The target was a DinB-like domain-containing protein from Bacillaceae, possibly a single domain of it, and the binder was a 94-residue minibinder.

Target sequence: MEKQNILLHYEQSIQWVQKLETLSEEQWRTPIKEGKWSIAEIIGHLIPWDMFIIKDRMPYFFKDIDLPKGPDAQALNDQAASESRVRTKEETIERFADTRKTLLSALQEMNDDLWSKELIIGKSTLSLAAYFQGMVEHDNHHFEQIKNVI

Starting design: SPSGLTPEAEKEFREYAEGELEYVMSVVAGYEKETVEAVKELAEKIAEQLLRGEVNLEEFEKIISKMPPPARRRAKEMVRKMKEAFERIKRKSQ

Co-folded model of the target and the binder:
């Protein structure tokens, strides 16, 4: 998957999530399955993960230093879910869109030749494109969960 | 050690395993809690079993099957990489 397909995903994801504004409060807040997140929590947890990429990955790619370690996933996900339960639907969608637009703008500005360049996370070497393809796969996993209940 | 590794080689392998888990977590951290915990469990079991010399591939597949497909692919790759690293480190230490 090349830079253009990754950028298209990010652009389309903003529009798709904004359309969720039309969901009822019940649809927004009901867990997708017993013991699982609601749509509110699913969308809400994407916000801090996008922010992590913006603040703790993007500035350090290709800088001849170790990338910062990722946050504690459980703690970040739990905090994000908790915050989404007290935010309105409108605020959650607005924060998602604003954050993802910032990420999309930063990705658009990256030189095309960087997308095949390799980076190191832990002990693995992968291209920048492969890194963001993983983020696209994560988004699509969650978007399919939502589509199955709306 | 039952694996035949020197203490230095065992340390090198454990550091590799931690780094590989760090990579996989960078991709799966936003998935469901059950998936994240399954990836962590798998990493621990692979490392423990390799170091003991008692690898049970069916147990790994059981853990992997609980994950959504994108995470399964990542988990299968982690198993392969850790096995290859273990063998490389073992050969180097002998």
């Amino acid at each position: 998957m090349e830079k253009q397909n990754i950028l298209l995903h990010y652009e389309q994801s903003i529009q798709w999530v904004q359309k969720l504004e039309t969901l009822s409060e019940e649809q927004w807040r009901t867990p997708i399955k017993e013991g699982k997140w609601s749509i509110a929590e699913i969308i809400g947890h994407l916000i801090p993960w996008d922010m992590f990429i913006i603040k703790d990955r993007m500035p350090y790619f290709f800088k001849d230093i170790d990338l910062p370690k990722g946050p504690d996933a459980q703690a970040l996900n739990d905090q994000a879910a908790s915050e989404s339960r007290v935010r309105t639907k409108e605020e959650t969608i607005e924060r998602f869109a604003d954050t993802r637009k910032t990420l999309l703008s930063a990705l658009q500005e990256m030189n095309d030749d960087l997308w095949s360049k390799e980076l190191i996370i832990g002990k693995s070497t992968l291209s920048l494109a492969a890194y963001f393809q993983g983020m696209v796969e994560h988004d699509n996993h969650h978007f399919e969960q939502i589509k199955n209940v709306i | 050690s039952p694996s035949g590794l020197t203490p230095e080689a065992e340390k090198e392998f454990r550091e590799y395993a931690e780094g590989e888990l760090e990579y996989v977590m960078s991709v799966v951290a936003g998935y469901e809690k059950e998936t994240v915990e399954a990836v962590k469990e798998l990493a621990e079991k692979i490392a423990e079993q390799l170091l003991r010399g008692e690898v049970n591939l069916e147990e790994f597949e059981k853990i992997i099957s609980k994950m959504p497909p994108p995470a399964r692919r990542r988990a299968k790759e982690m198993v392969r990489k850790m096995k290859e690293a273990f063998e490389r480190i073992k050969r180097k230490s002998q």

The target's site combined a helical surface bearing histidines H45, H138, H141 and H142 with a strand-and-loop segment from I121 to L126. All structures and outcomes here came from computational prediction, and none was measured at the bench.

## Round 1: Y23->F

Binder Y23, in helix 1, lay against target I121, S124 and L126. With Y23->F the design ranked higher and became the working design. F23 kept those neighbors, although binder R74 lost its salt bridge to target E137. Removing the hydroxyl probably suited this largely nonpolar patch.

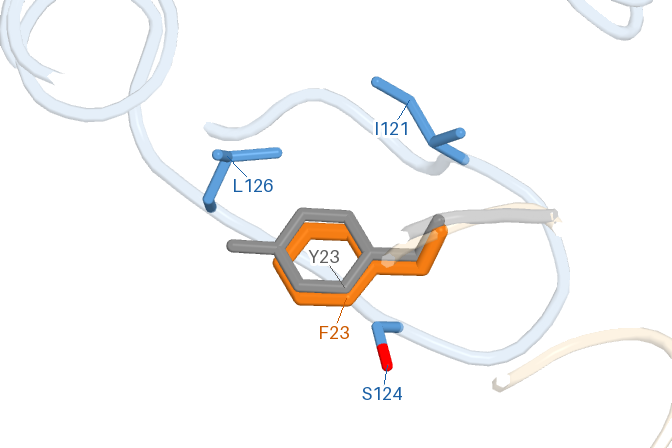
Y23->F beside target I121, S124 and L126, with the old side chain gray, the new one orange and target residues blue. In every panel, a dashed line is a polar contact in that particular model; a bond that most other predictions lack is treated as absent in the text.

## Round 2: P70->K

The edit P70->K replaced a helix 4 proline that rested on target E137. The variant was predicted to bind far worse. K70 still touched E137, so the contacts did not explain the drop. Proline's rigidity may have helped shape the start of this helix.

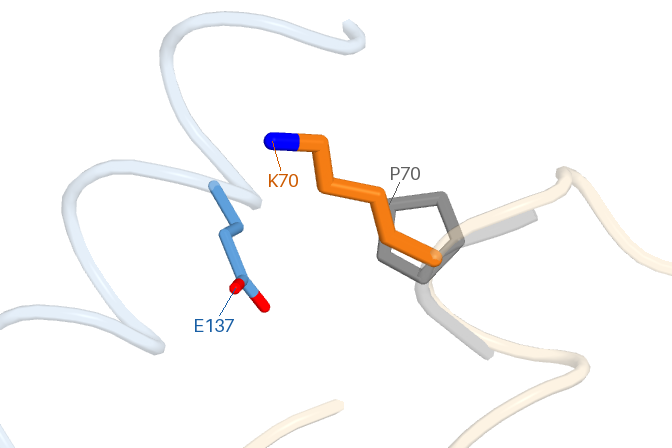
P70->K near target E137.

## Round 3: E22->W and E32->Y

Binder E22 touched target G122, while loop residue E32 lay against target H141 and hydrogen-bonded to it and Q145. Together, E22->W and E32->Y ranked far lower. No reliable bound arrangement emerged. Added bulk or the removal of E32's carboxylate could have been responsible.

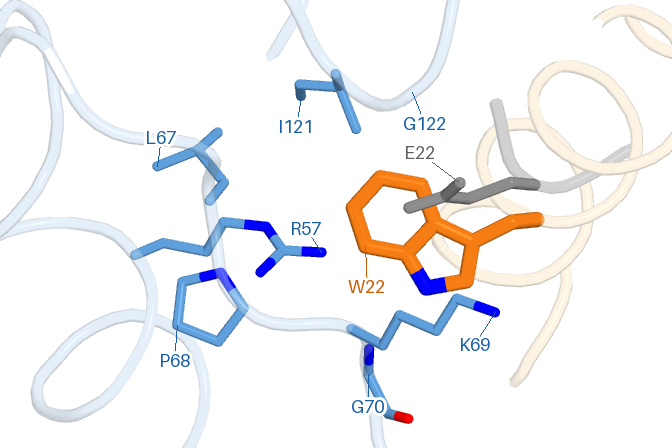
E22->W with target R57, L67, P68, K69, G70, I121 and G122.

## Round 4: A29->G and V36->I

Binder A29 touched target W49 and hydrogen-bonded through its backbone to N77; binder V36, in helix 2, only grazed target A73. The design with A29->G and V36->I was predicted to bind better, and both edits were kept. G29 gave up W49 but retained the backbone bond, and I36 reached target Q74. Either a more adaptable loop or isoleucine's extra carbon might have helped.

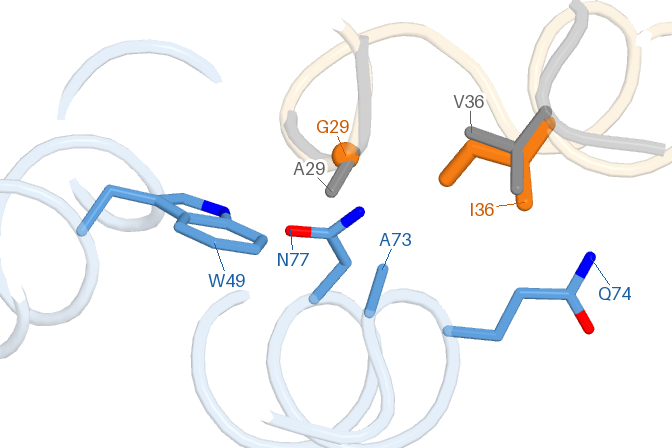
A29->G and V36->I among target W49, A73, Q74 and N77.

## Round 5: F23->E

F23->E changed the binder ring that covered target I121, S124 and L126. The result ranked far below the working design. E23 retained only I121, while binder M25 picked up target A73. A carboxylate was probably a poor substitute for a large side chain on this greasy patch.

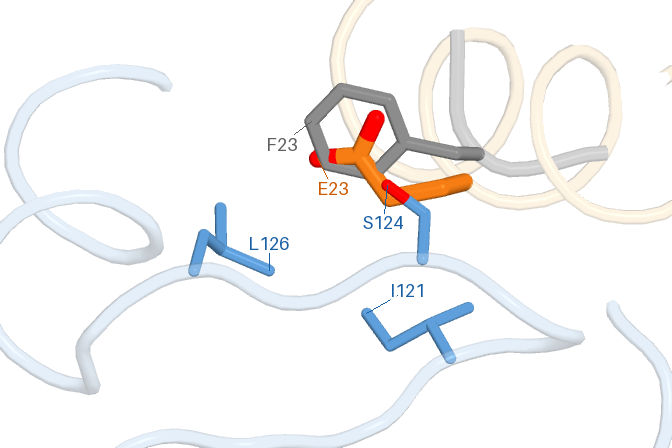
F23->E beside target I121, S124 and L126.

## Round 6: V27->L and K33->R

Binder V27 contacted target M135, and binder K33 brushed target Q74. V27->L with K33->R ranked higher, giving a new working design. L27 now met target L126, and R33 lay along Q74 and formed a salt bridge with target D78. Binder P70 lost its contact with target E137. Better nonpolar packing and the new charge pair were both plausible contributors.

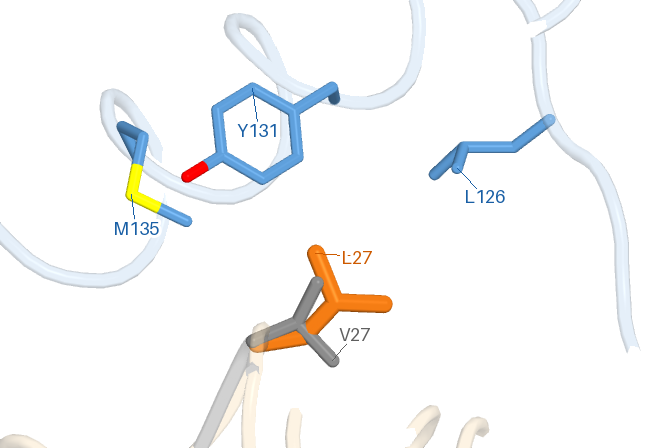
V27->L with target L126, Y131 and M135.

## Round 7: E15->N and R33->K

This round paired E15->N, at a residue hardly reaching target K123, with R33->K, at the binder's contact with Q74 and D78. The ranking was essentially unchanged, and the working design stayed. N15 remained marginal, and K33 kept Q74 without the salt bridge, suggesting that the bridge mattered little.

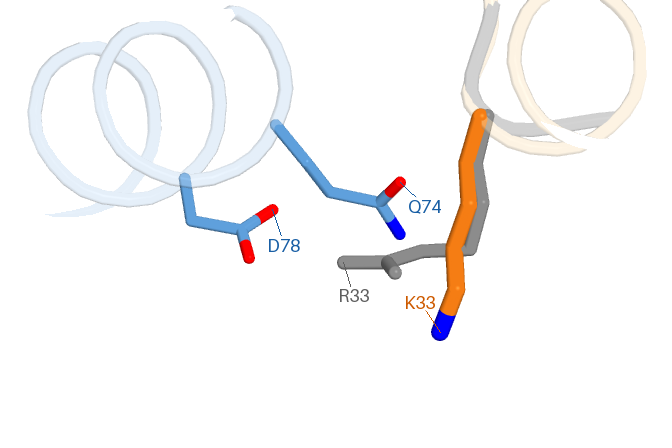
R33->K near target Q74 and D78.

## Round 8: L27->I and Y31->H

Binder L27 rested on target L126, and binder Y31 on target H138 and H141. L27->I plus Y31->H was predicted to bind worse. I27 shifted to target Y131, G134 and M135. H31 kept both histidines and added a backbone hydrogen bond to N77. Binder P70 regained target E137, but binder G19 lost its backbone bond to target K123. Weaker anchoring along the target's strand may have outweighed the additions.

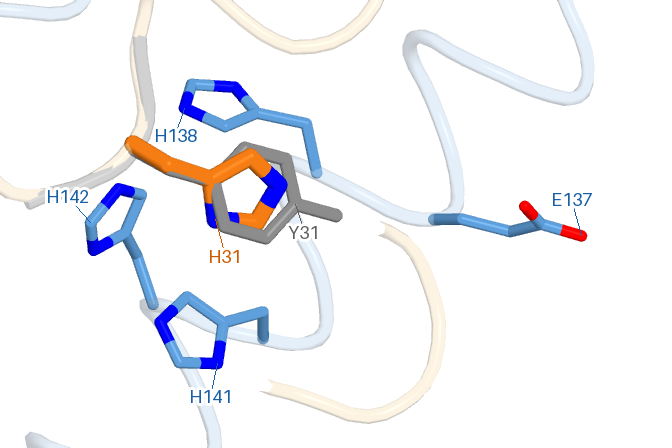
Y31->H with target E137, H138, H141 and H142.

## Round 9: G19->H and G29->W

G19->H and G29->W replaced binder glycines whose backbones hydrogen-bonded to target K123 and N77, respectively. The pair ranked lower. H19 touched target G122 and K123 without the backbone bond, and binder Y16 lost K123. W29 kept the N77 bond and spread across target W49, F52, R57, G70 and A73. Despite the added contacts, the larger side chains may have disturbed a close backbone fit.

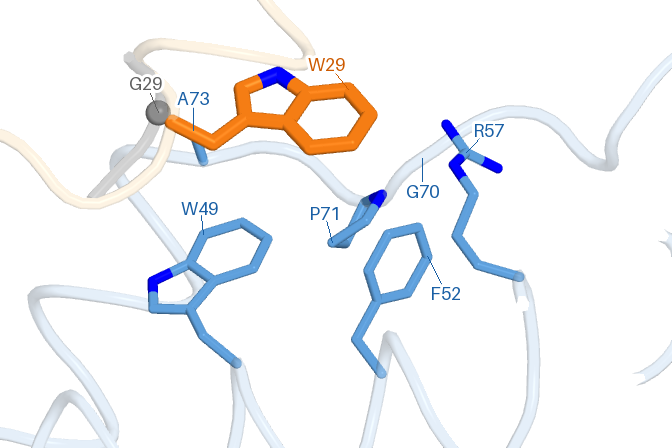
G29->W among target W49, F52, R57, G70, P71 and A73.

## Round 10: G19->P and Y31->D

Binder G19 made the backbone bond to target K123, and Y31 covered target H138 and H141. After G19->P and Y31->D, the design was predicted to bind far worse. Its placement on the target was uncertain. Proline lacks an amide hydrogen and can distort a helix, while aspartate offers no ring to pack with, so either edit could have done the damage.

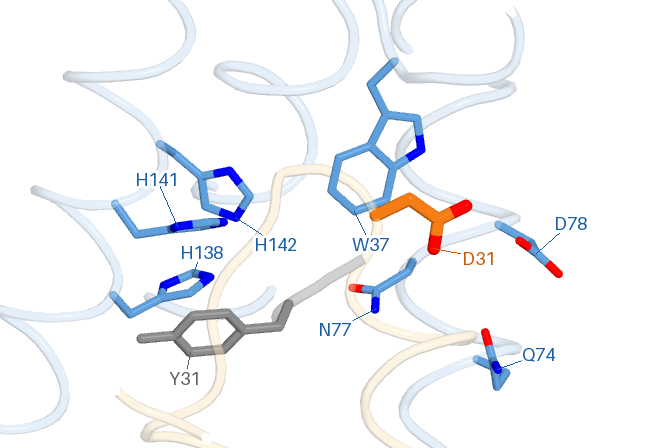
Y31->D laid onto the earlier design's pose, with target W37, Q74, N77, D78, H138, H141 and H142.

## Round 11: T6->S and R33->K

Binder T6 had no consistent target contact, whereas R33 met Q74 and D78. Combining T6->S with R33->K left the ranking about level, and neither edit was kept. S6 had no steady partner either, and K33 again touched only Q74. This strengthened the inference that the D78 salt bridge was dispensable.

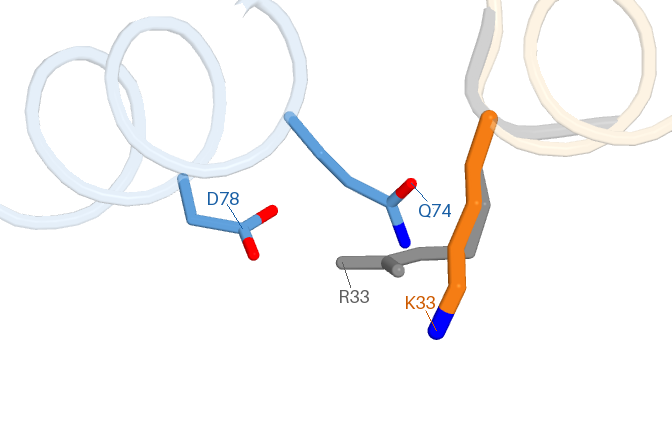
R33->K beside target Q74 and D78.

## Round 12: L27->I and G29->F

L27->I altered a binder contact with target L126, and G29->F the residue backbone-bonded to target N77. This variant ranked below the working design. I27 traded L126 for Y131, while F29 kept the bond and added target W49 and M135. Isoleucine's branching near the backbone or crowding in the loop may have been the cost.

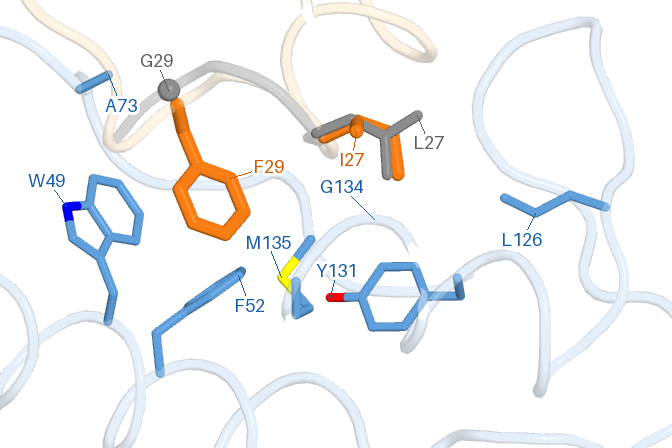
G29->F and L27->I with target W49, F52, A73, L126, Y131, G134 and M135.

## Round 13: F23->M and L27->F

Binder F23 and L27 shared target L126, with F23 also touching I121 and S124. With F23->M and L27->F, the design was predicted to bind about as well, and the working design stood. Both kept their partners; M23 added target T125, and F27 added Y131, G134 and M135. Target I121 exchanged binder S26 for E22, the R74 salt bridge returned, and G19's backbone bond disappeared. The patch seemed to accept other large nonpolar residues, perhaps with gains offsetting losses.

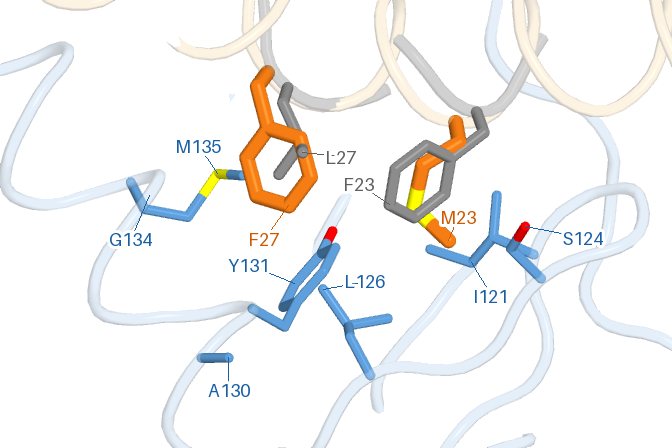
F23->M and L27->F with target I121, S124, L126, A130, Y131, G134 and M135.

## Round 14: Y16->W and E32->L

Binder Y16 leaned on target K123, and E32 hydrogen-bonded to target H141 and Q145. Y16->W with E32->L ranked far lower. W16 still touched K123, and binder R74 regained its salt bridge, but L32 met target K36 and W37 instead of its former partners. Losing the hydrogen bonds was a likely cause, consistent with round 3, though neither round changed E32 alone.

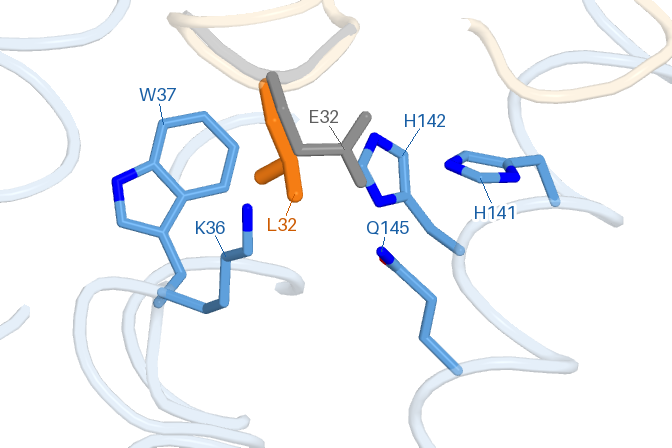
E32->L with target K36, W37, H141, H142 and Q145.

## Round 15: R33->Y and R74->E

Binder R33 contacted target Q74 and D78, while binder R74 only skimmed target A130, G134 and E137. R33->Y and R74->E made no appreciable difference to the ranking and were not adopted. Y33 retained Q74, binder I36 lost it, and E74 had no stable target contact. Neither arginine appeared essential.

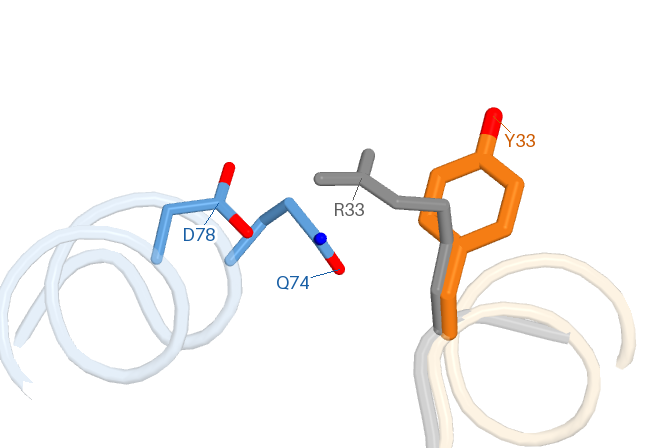
R33->Y near target Q74 and D78.

## Round 16: G29->T and P70->H

Binder G29 hydrogen-bonded to target N77, and P70 lightly touched target E137. The variant carrying G29->T and P70->H was predicted to bind worse. T29 kept the bond and added target W49 and A73, H70 met target G134 and E137, and binder G19's backbone bond was lost. The loop may have preferred glycine, or helix 4 its proline.

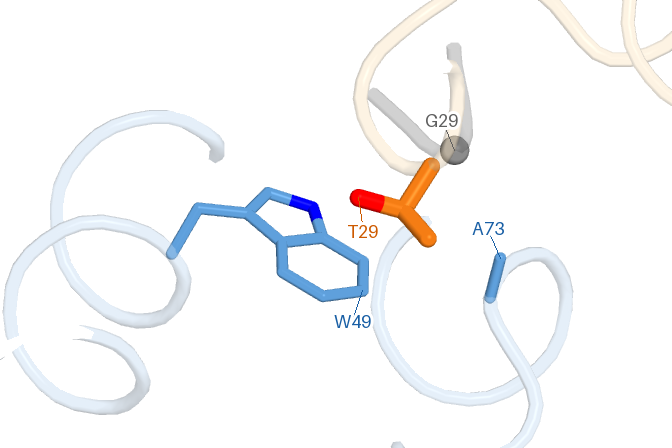
G29->T beside target W49 and A73.

## The final design

The best design was the working design from round 6, carrying Y23->F, V27->L, A29->G, K33->R and V36->I. It ranked far above the start, with a confidently predicted interface.

Final sequence: SPSGLTPEAEKEFREYAEGELEFVMSLVGGYERETIEAVKELAEKIAEQLLRGEVNLEEFEKIISKMPPPARRRAKEMVRKMKEAFERIKRKSQ

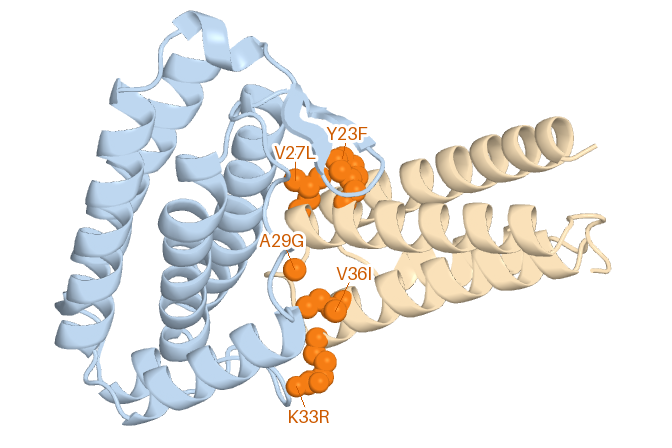
The final complex, with the target pale blue, the binder pale orange and side chains that differ from the start as orange spheres.

The predictions favored large nonpolar side chains at binder positions 23 and 27, against the target's I121 and L126 patch. F23 with L27 served, as did M23 with F27. In the binder's loop, they favored G29 and G30 making backbone bonds to target N77 and the histidines, aromatic Y31 on H138 and H141, and E32 hydrogen-bonding to H141 and Q145. The best design also kept G19's backbone bond to target K123, I36 against target Q74, and R73's salt bridge to target E137. Position 33 tolerated arginine, lysine or tyrosine.

The clearest things to avoid were glutamate at binder position 23 and lysine in place of P70. Variants with larger residues at 19 or 29, isoleucine at 27, or replacements for Y31 or E32 also ranked lower, although those edits always came in pairs. Extra contacts alone did not ensure better predicted binding.